# Fitting a minibinder to ribosomal protein uL24

The binder covers a surface of bacterial uL24, a protein of the large ribosomal subunit, where loops, short helices and strands mix hydrophobic patches with lysines and arginines. The structures here are predictions, and each verdict comes from a computed assessment of the interface, with no affinity measured.

Target sequence: MRMKKYNFHIRKDDLVLVIAGRDRKKKGKVISVIPKDATVIVDKVNTVKKHQKPKQQDKSGGIIDKNIPIAVSKVQLICPSCDKQTRVGWKALEDGTKARVCKRCGEMIDRK

Starting binder, 65 residues: DEYERIALLYIKDIIYTIENEDDLSEENLDYFIDLFEEQVEFLPPEKRKKYKKEMKEVVELYKSR

Folding the sequences together gives this model.
């Protein structure tokens, strides 16, 4: 049976570790997930100063920090139970939904 | 198909990352392989074959460094 719906392994509010790119080894909380672009916004990760504007000089710029989306492949979930980076496993629940599980410690990630 | 488009972005990012990172751990490389295997199932058969070949090649090149 082929599933039609796309399932991201990273969700909003997850703690993630950056494993590639300029911010590798940094940890942050996922602020949002952008499914259309396969990216996530992670707090205090991949920030840039919004200083350069391509427009005319009569428009003043300030220095602000902006979180730029990072490819979701470049982050790995940190399990809230064991506090270690882990792969996401999936278990089908009795109600037909899928829940994420930590492949390292075996605990359910999507506890509520 | 929107899910195919998203999967292609994901796969291209994975391949690019393996090509351009010099210090991925074996665990990180295995993680990328697992992610690729999930995404490639959303592709039509011809693209699936193409990207499986490309992924195999970049992983082999990385291991040979």
């Amino acid at each position: 049976m082929r599933m039609k719906k796309y399932n991201f392994h990273i969700r909003k509010d997850d703690l993630v570790l950056v494993i590639a790119g300029r911010d590798r080894k940094k940890k942050g909380k996922v602020i949002s997930v952008i499914p259309k672009d396969a990216t996530v916004i992670v707090d205090k990760v991949n920030t840039v100063k919004k200083h350069q504007k391509p427009k005319q000089q009569d428009k003043s710029g300030g220095i602000i920090d902006k979180n730029i989306p990072i490819a979701v492949s470049k982050v790995q979930l940190i399990c809230p139970s064991c506090d270690k980076q882990t792969r996401v496993g999936w278990k089908a629940l009795e109600d037909g939904t899928k829940a994420r599980v930590c492949k390292r410690c075996g605990e359910m990630i999507d506890r509520k | 198909d929107e899910y195919e488009r998203i999967a292609l972005l994901y796969i291209k990012d994975i391949i690019y990352t393996i090509e351009n990172e010099d210090d991925l751990s074996e665990e990180n490389l295995d993680y990328f392989i697992d992610l690729f295997e999930e995404q490639v199932e959303f592709l039509p058969p011809e693209k699936r074959k193409k990207y499986k070949k490309e992924m195999k090649e970049v992983v082999e090149l990385y291991k040979s460094r």

Names such as Y6 always denote target residues, while binder residues go by position. Each mutant is compared with the parent, the best design so far.

## D to E at position 13

Position 13, in the first helix, rests against A71. What does a longer acid do there?

It is expected to hurt. The model cannot place this mutant reliably, so contacts offer no explanation.

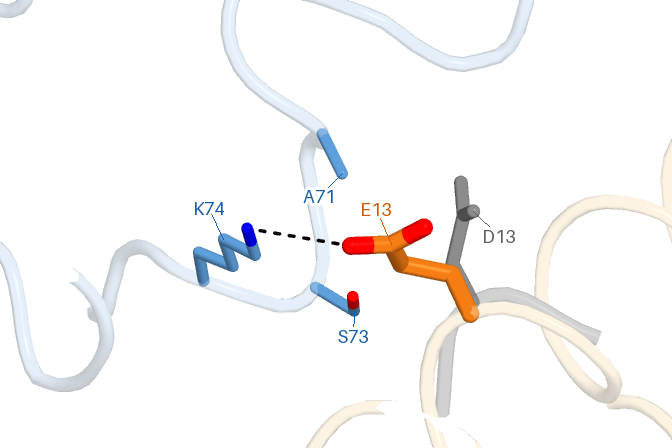
D to E at position 13 near A71, S73 and K74, with the old side chain gray, the new one orange and target residues blue. Each close-up shows one of several predicted models, with close polar atoms joined by dashes; the text follows the consensus of the predictions, so the two can differ.

## E to Q at position 21, D to P at position 23

In the binder's loop, position 21 touches A20 and hydrogen-bonds to the G21 backbone, while 23 forms a salt bridge with R24. What if both lose their charge?

Computed binding goes down, with no trustworthy pose. Lost attraction to a basic surface or proline's rigidity could be responsible.

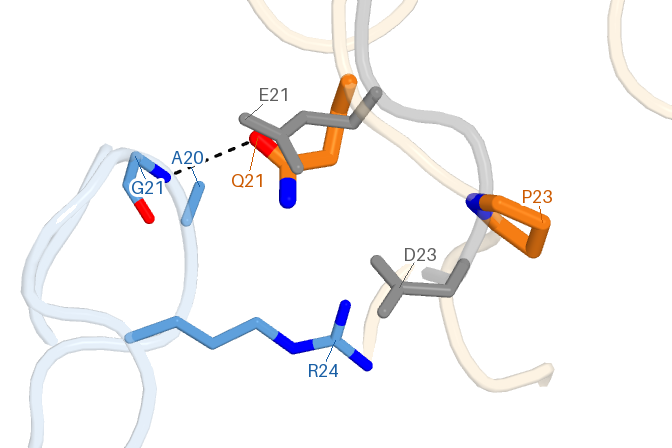
The mutations at 21 and 23, with A20, G21 and R24.

## Y to M at position 10

This first-helix tyrosine contacts Y6, F8, H9, V72 and S73, hydrogen-bonding to H9. How does methionine compare?

Predicted affinity increases, making this the new parent. Methionine lies against F8, A38 and V72. A flexible nonpolar chain may fit this patch better than a rigid ring.

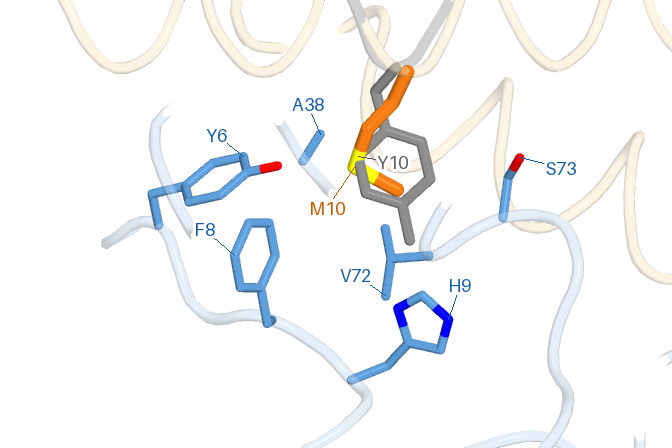
Y to M at position 10, with Y6, F8, H9, A38, V72 and S73.

## L to K at position 9, I to Y at position 14, D to Q at position 23

Position 9 leans on D37, 14 grazes S73, and 23 pairs with R24. What happens when all three change?

The predicted loss is large, and the binder's placement becomes uncertain. Added positive charge or bulk might interfere, but no single mutation can be blamed.

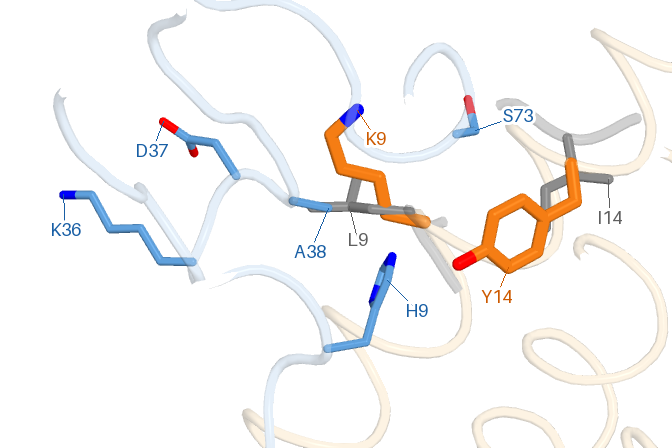
The mutations at 9 and 14, with H9, K36, D37, A38 and S73.

## Y to W at position 31, E to R at position 38

On the second helix, position 31 touches I19 and Q76 and hydrogen-bonds to H9 and the V75 backbone; 38 hydrogen-bonds to W90. What do larger residues bring?

Computed binding stays about level, and the parent stands. Tryptophan trades hydrogen bonds for broader packing. Arginine bonds to the V88 backbone but approaches the like-charged K103. These effects may cancel.

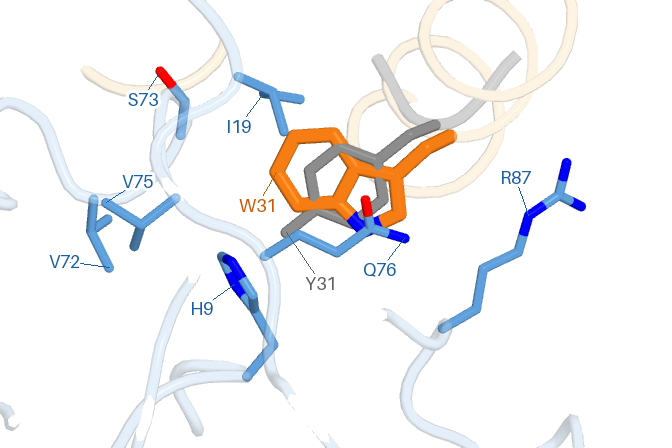
Y to W at position 31, with H9, I19, V75, Q76 and R87.

## R to H at position 5, A to F at position 7

Position 5 hydrogen-bonds to the K36 backbone, and 7 just brushes Y6. How do rings fare here?

They make little predicted difference and are not kept. Histidine nearly loses touch with K36, while phenylalanine settles against Y6, perhaps compensating.

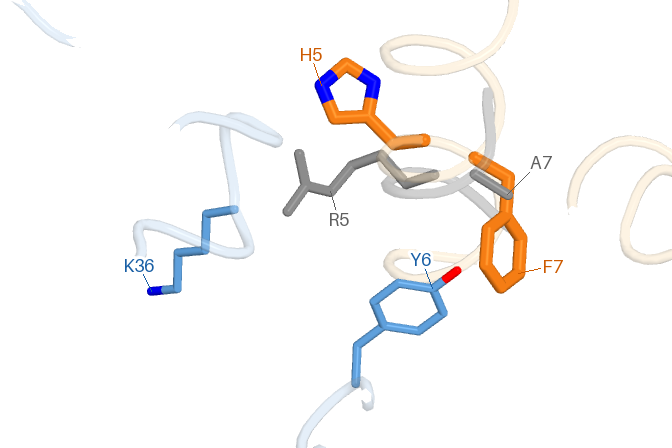
The mutations at 5 and 7, with Y6 and K36.

## Y to N at position 3, Q to N at position 39

Both positions touch Y6, and 39 also hydrogen-bonds to it. What does asparagine do at each?

The pair is expected to help, and both enter the parent. Position 39 keeps its contacts, while 3 stays on Y6 and gains a hydrogen bond to the K4 backbone. That bond may contribute, though the mutations are not separated.

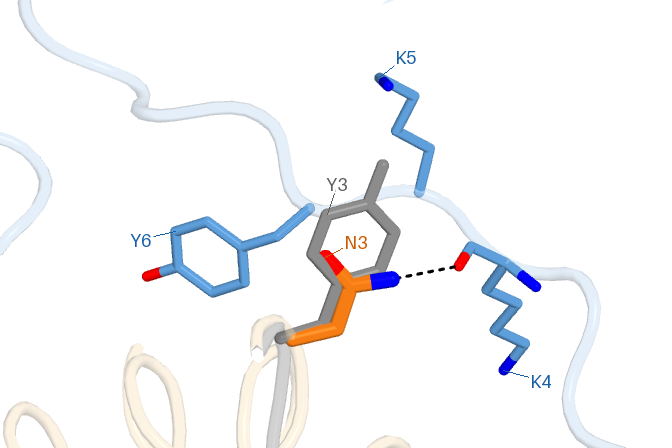
Y to N at position 3, with K4, K5 and Y6.

## D to E at position 23

Aspartate here forms a salt bridge with R24. Does the acid's length matter?

Predicted affinity hardly moves, so the parent stays. Glutamate makes the same bridge, suggesting that either length reaches.

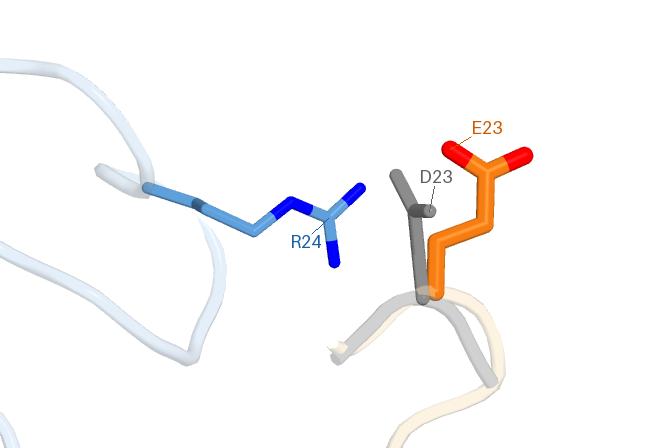
D to E at position 23, with R24.

## D to S at position 23, F to A at position 32

Position 23 pairs with R24, and 32 lies against I19. What follows from shrinking both?

The mutant is about as likely to bind, by the model, and is set aside. Serine hydrogen-bonds to R24, while alanine makes no lasting target contact. Neither original side chain appears essential.

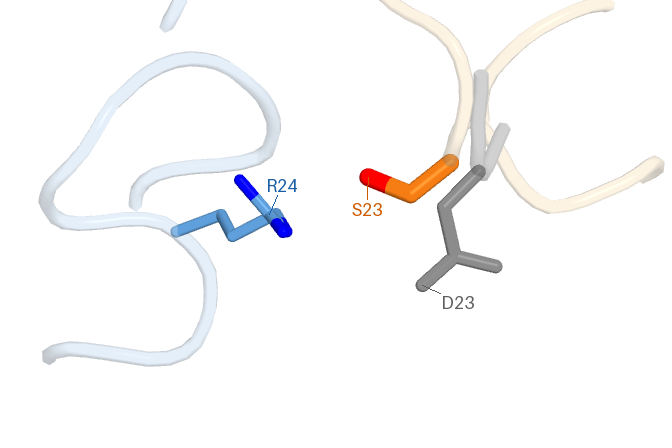
D to S at position 23, with R24.

## N to A at position 28, Y to Q at position 31

Position 28 skims I19, Q76 and Q85. Position 31 contacts I19, Q76 and R87 and hydrogen-bonds to H9 and the V75 backbone. How do smaller residues fare?

Computed binding goes up, and both are carried forward. Alanine nestles against I19. Glutamine preserves the tyrosine's contacts and adds a hydrogen bond to Q76, while position 34 gains a salt bridge with K103. A slimmer amide may suit this partly polar site.

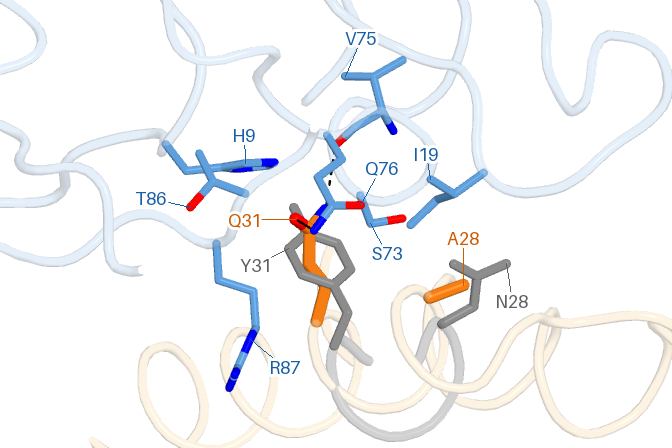
The mutations at 28 and 31, with H9, I19, V75, Q76 and R87.

## D to L at position 23

What if the aspartate paired with R24 becomes hydrophobic?

No clear change is predicted, and the parent remains. Leucine simply lies against R24, so this salt bridge seems dispensable.

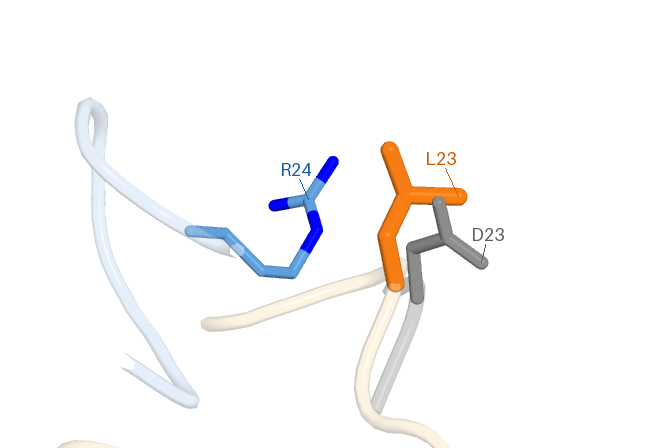
D to L at position 23, with R24.

## E to M at position 21, E to V at position 27

Position 21 bonds to the G21 backbone and now bridges to R24; 27 grazes Q76 and Q85. How do nonpolar replacements compare?

Predicted affinity decreases. Methionine only touches G21, and valine remains peripheral. The polar bonds lost at 21 are a plausible cause, although removing negative charge at 27 could also count.

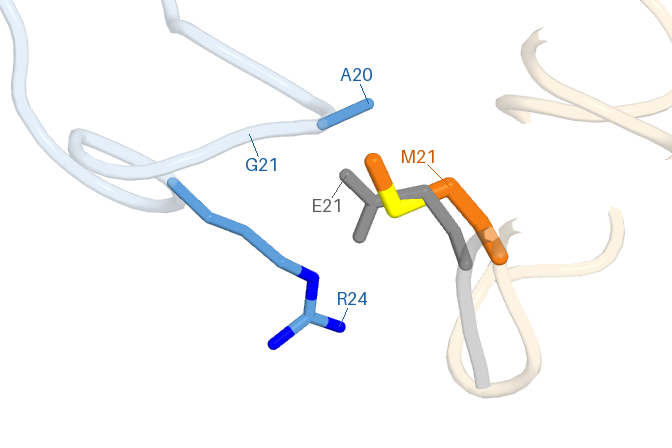
E to M at position 21, with A20, G21 and R24.

## E to D at position 21, F to L at position 32, E to K at position 46

Position 21 engages G21 and R24, 32 touches S73, and 46, in the third helix, has no stable target contact. What does this combination do?

Computed binding is essentially unchanged, and none is adopted. Aspartate and leucine reproduce the old contacts, and lysine stays clear, which probably explains the tie.

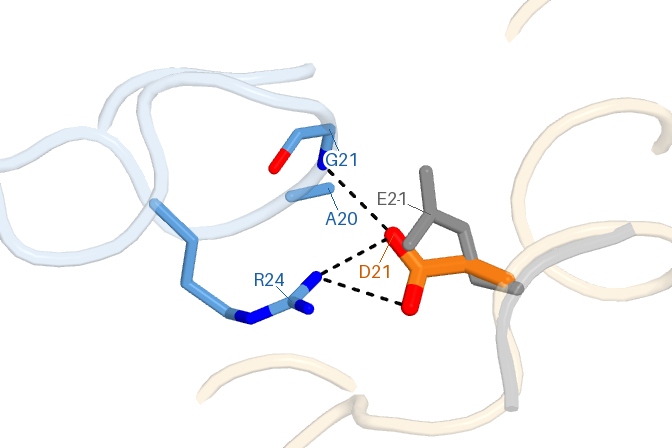
E to D at position 21, with A20, G21 and R24.

## F to Y at position 42

This second-helix ring sits against K5 and Y6. What does a hydroxyl add?

The prediction is much the same, so the parent is retained. Tyrosine still touches Y6 but not K5, and finds no hydrogen bond with the target.

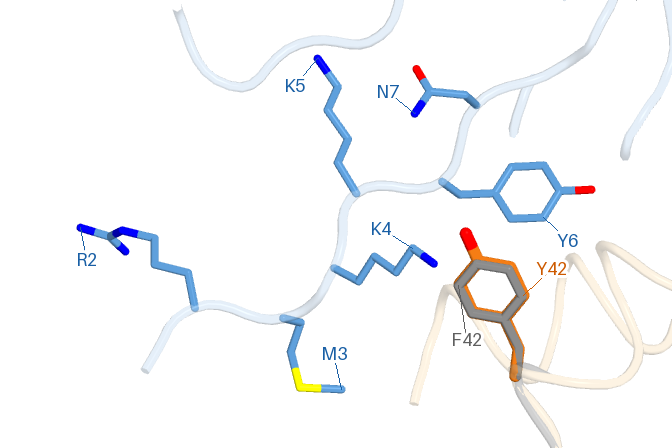
F to Y at position 42, with K4, K5 and Y6.

## D to S at position 1, D to E at positions 13 and 23

Position 1 has no lasting target contact, 13 now hydrogen-bonds to S73, and 23 pairs with R24. How do these mutations behave together?

They give a predicted gain and define the next parent. Position 1 stays free, 23 keeps its bridge, and 13 touches A71 and forms a salt bridge with K74. That bridge may help, but glutamate at 13 alone was a predicted loss in the starting binder, so any benefit seems to depend on context.

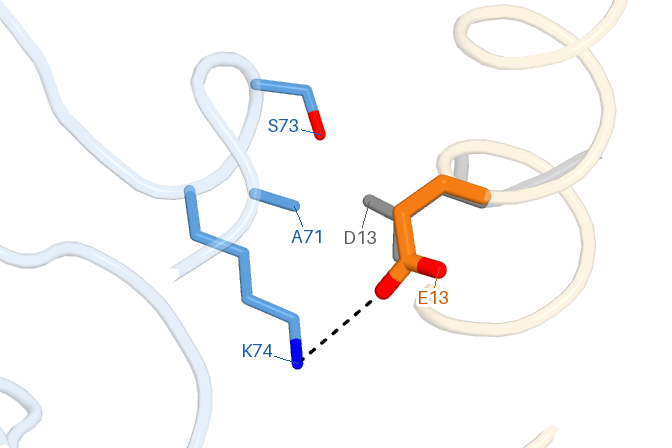
D to E at position 13, with A71, S73 and K74.

## E to D at position 21, Q to Y at position 31

Position 21 contacts A20, G21 and R24, while 31 hydrogen-bonds to H9, Q76 and the V75 backbone. What do a shorter acid and a restored ring do?

The mutant is less likely to bind, by the model. Aspartate leaves A20, tyrosine lacks the bonds to H9 and Q76, and position 34 loses K103. Since aspartate at 21 was tolerated in an earlier combination, tyrosine is the likelier cause.

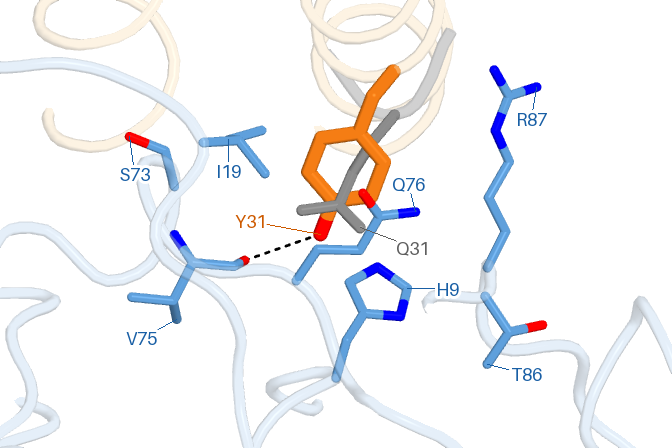
Q to Y at position 31, with H9, I19, V75, Q76 and R87.

## A to E at position 28, L to S at position 35

Position 28 rests on I19, and 35 on H9 and S73. What if both turn polar?

Computed binding drops sharply. Glutamate keeps I19 and bridges to R24, but position 23 loses that bridge. Serine makes no consistent target contact, and 31 loses its bond to H9. Missing leucine packing or crowding at 28 could be responsible.

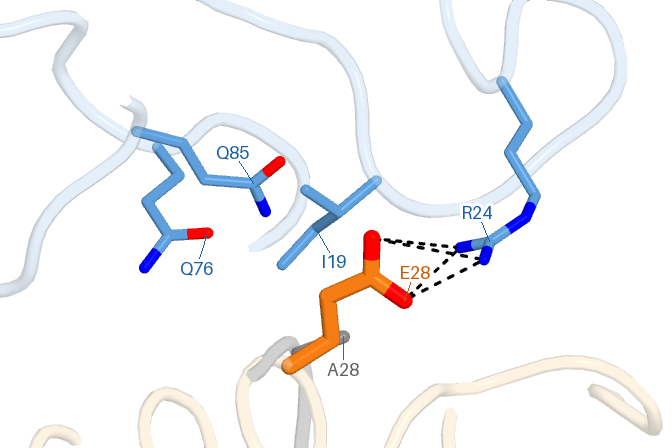
A to E at position 28, with I19, R24, Q76 and Q85.

## N to Y at position 3, Q to Y at position 31

Position 3 touches Y6 and bonds to the K4 backbone; 31 bonds to H9, Q76 and the V75 backbone. What if both starting tyrosines return?

This is expected to hurt. The rings make packing contacts, but the hydrogen bonds to K4 and Q76 disappear, and position 34 again loses K103. The amides' polar bonds may be worth more than aromatic bulk.

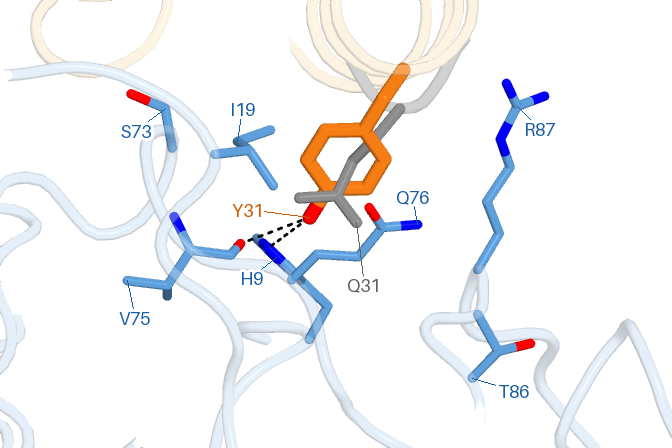
Q to Y at position 31, with H9, I19, V75, Q76 and R87.

## What uL24 wants from a binder

The best design has S at position 1, N at 3 and 39, M at 10, E at 13 and 23, A at 28 and Q at 31. Its interface is confidently modelled, and its predicted binding is far better than the starting binder's.

Final binder: SENERIALLMIKEIIYTIENEDELSEEALDQFIDLFEENVEFLPPEKRKKYKKEMKEVVELYKSR

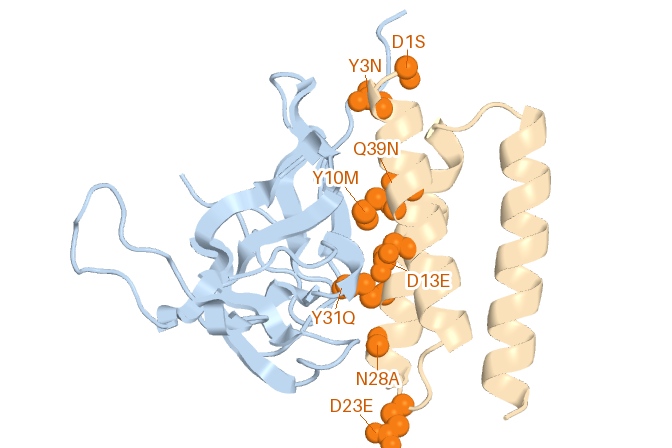
The final complex, with the target pale blue, the binder pale orange and changed side chains as orange spheres.

The predictions favor flexible, nonpolar methionine at position 10 against A38 and V72, alanine at 28 against I19, and leucine at 35 over H9 and S73. They favor amides for hydrogen bonding: at 3 to the K4 backbone, at 39 to Y6, and at 31 to H9, Q76 and the V75 backbone. Acids complement the basic surface, with 21 facing R24, 34 facing R87 and K103, and, in the right context, 13 reaching K74. Positions 23, 32 and 42 tolerate some variation.

Most of these preferences are inferred from combined mutations. With that caution, the predictions argue against restoring tyrosine at 31, stripping the loop of both acids or removing those at 21 and 27, pairing glutamate at 28 with serine at 35, and combining lysine at 9, tyrosine at 14 and glutamine at 23.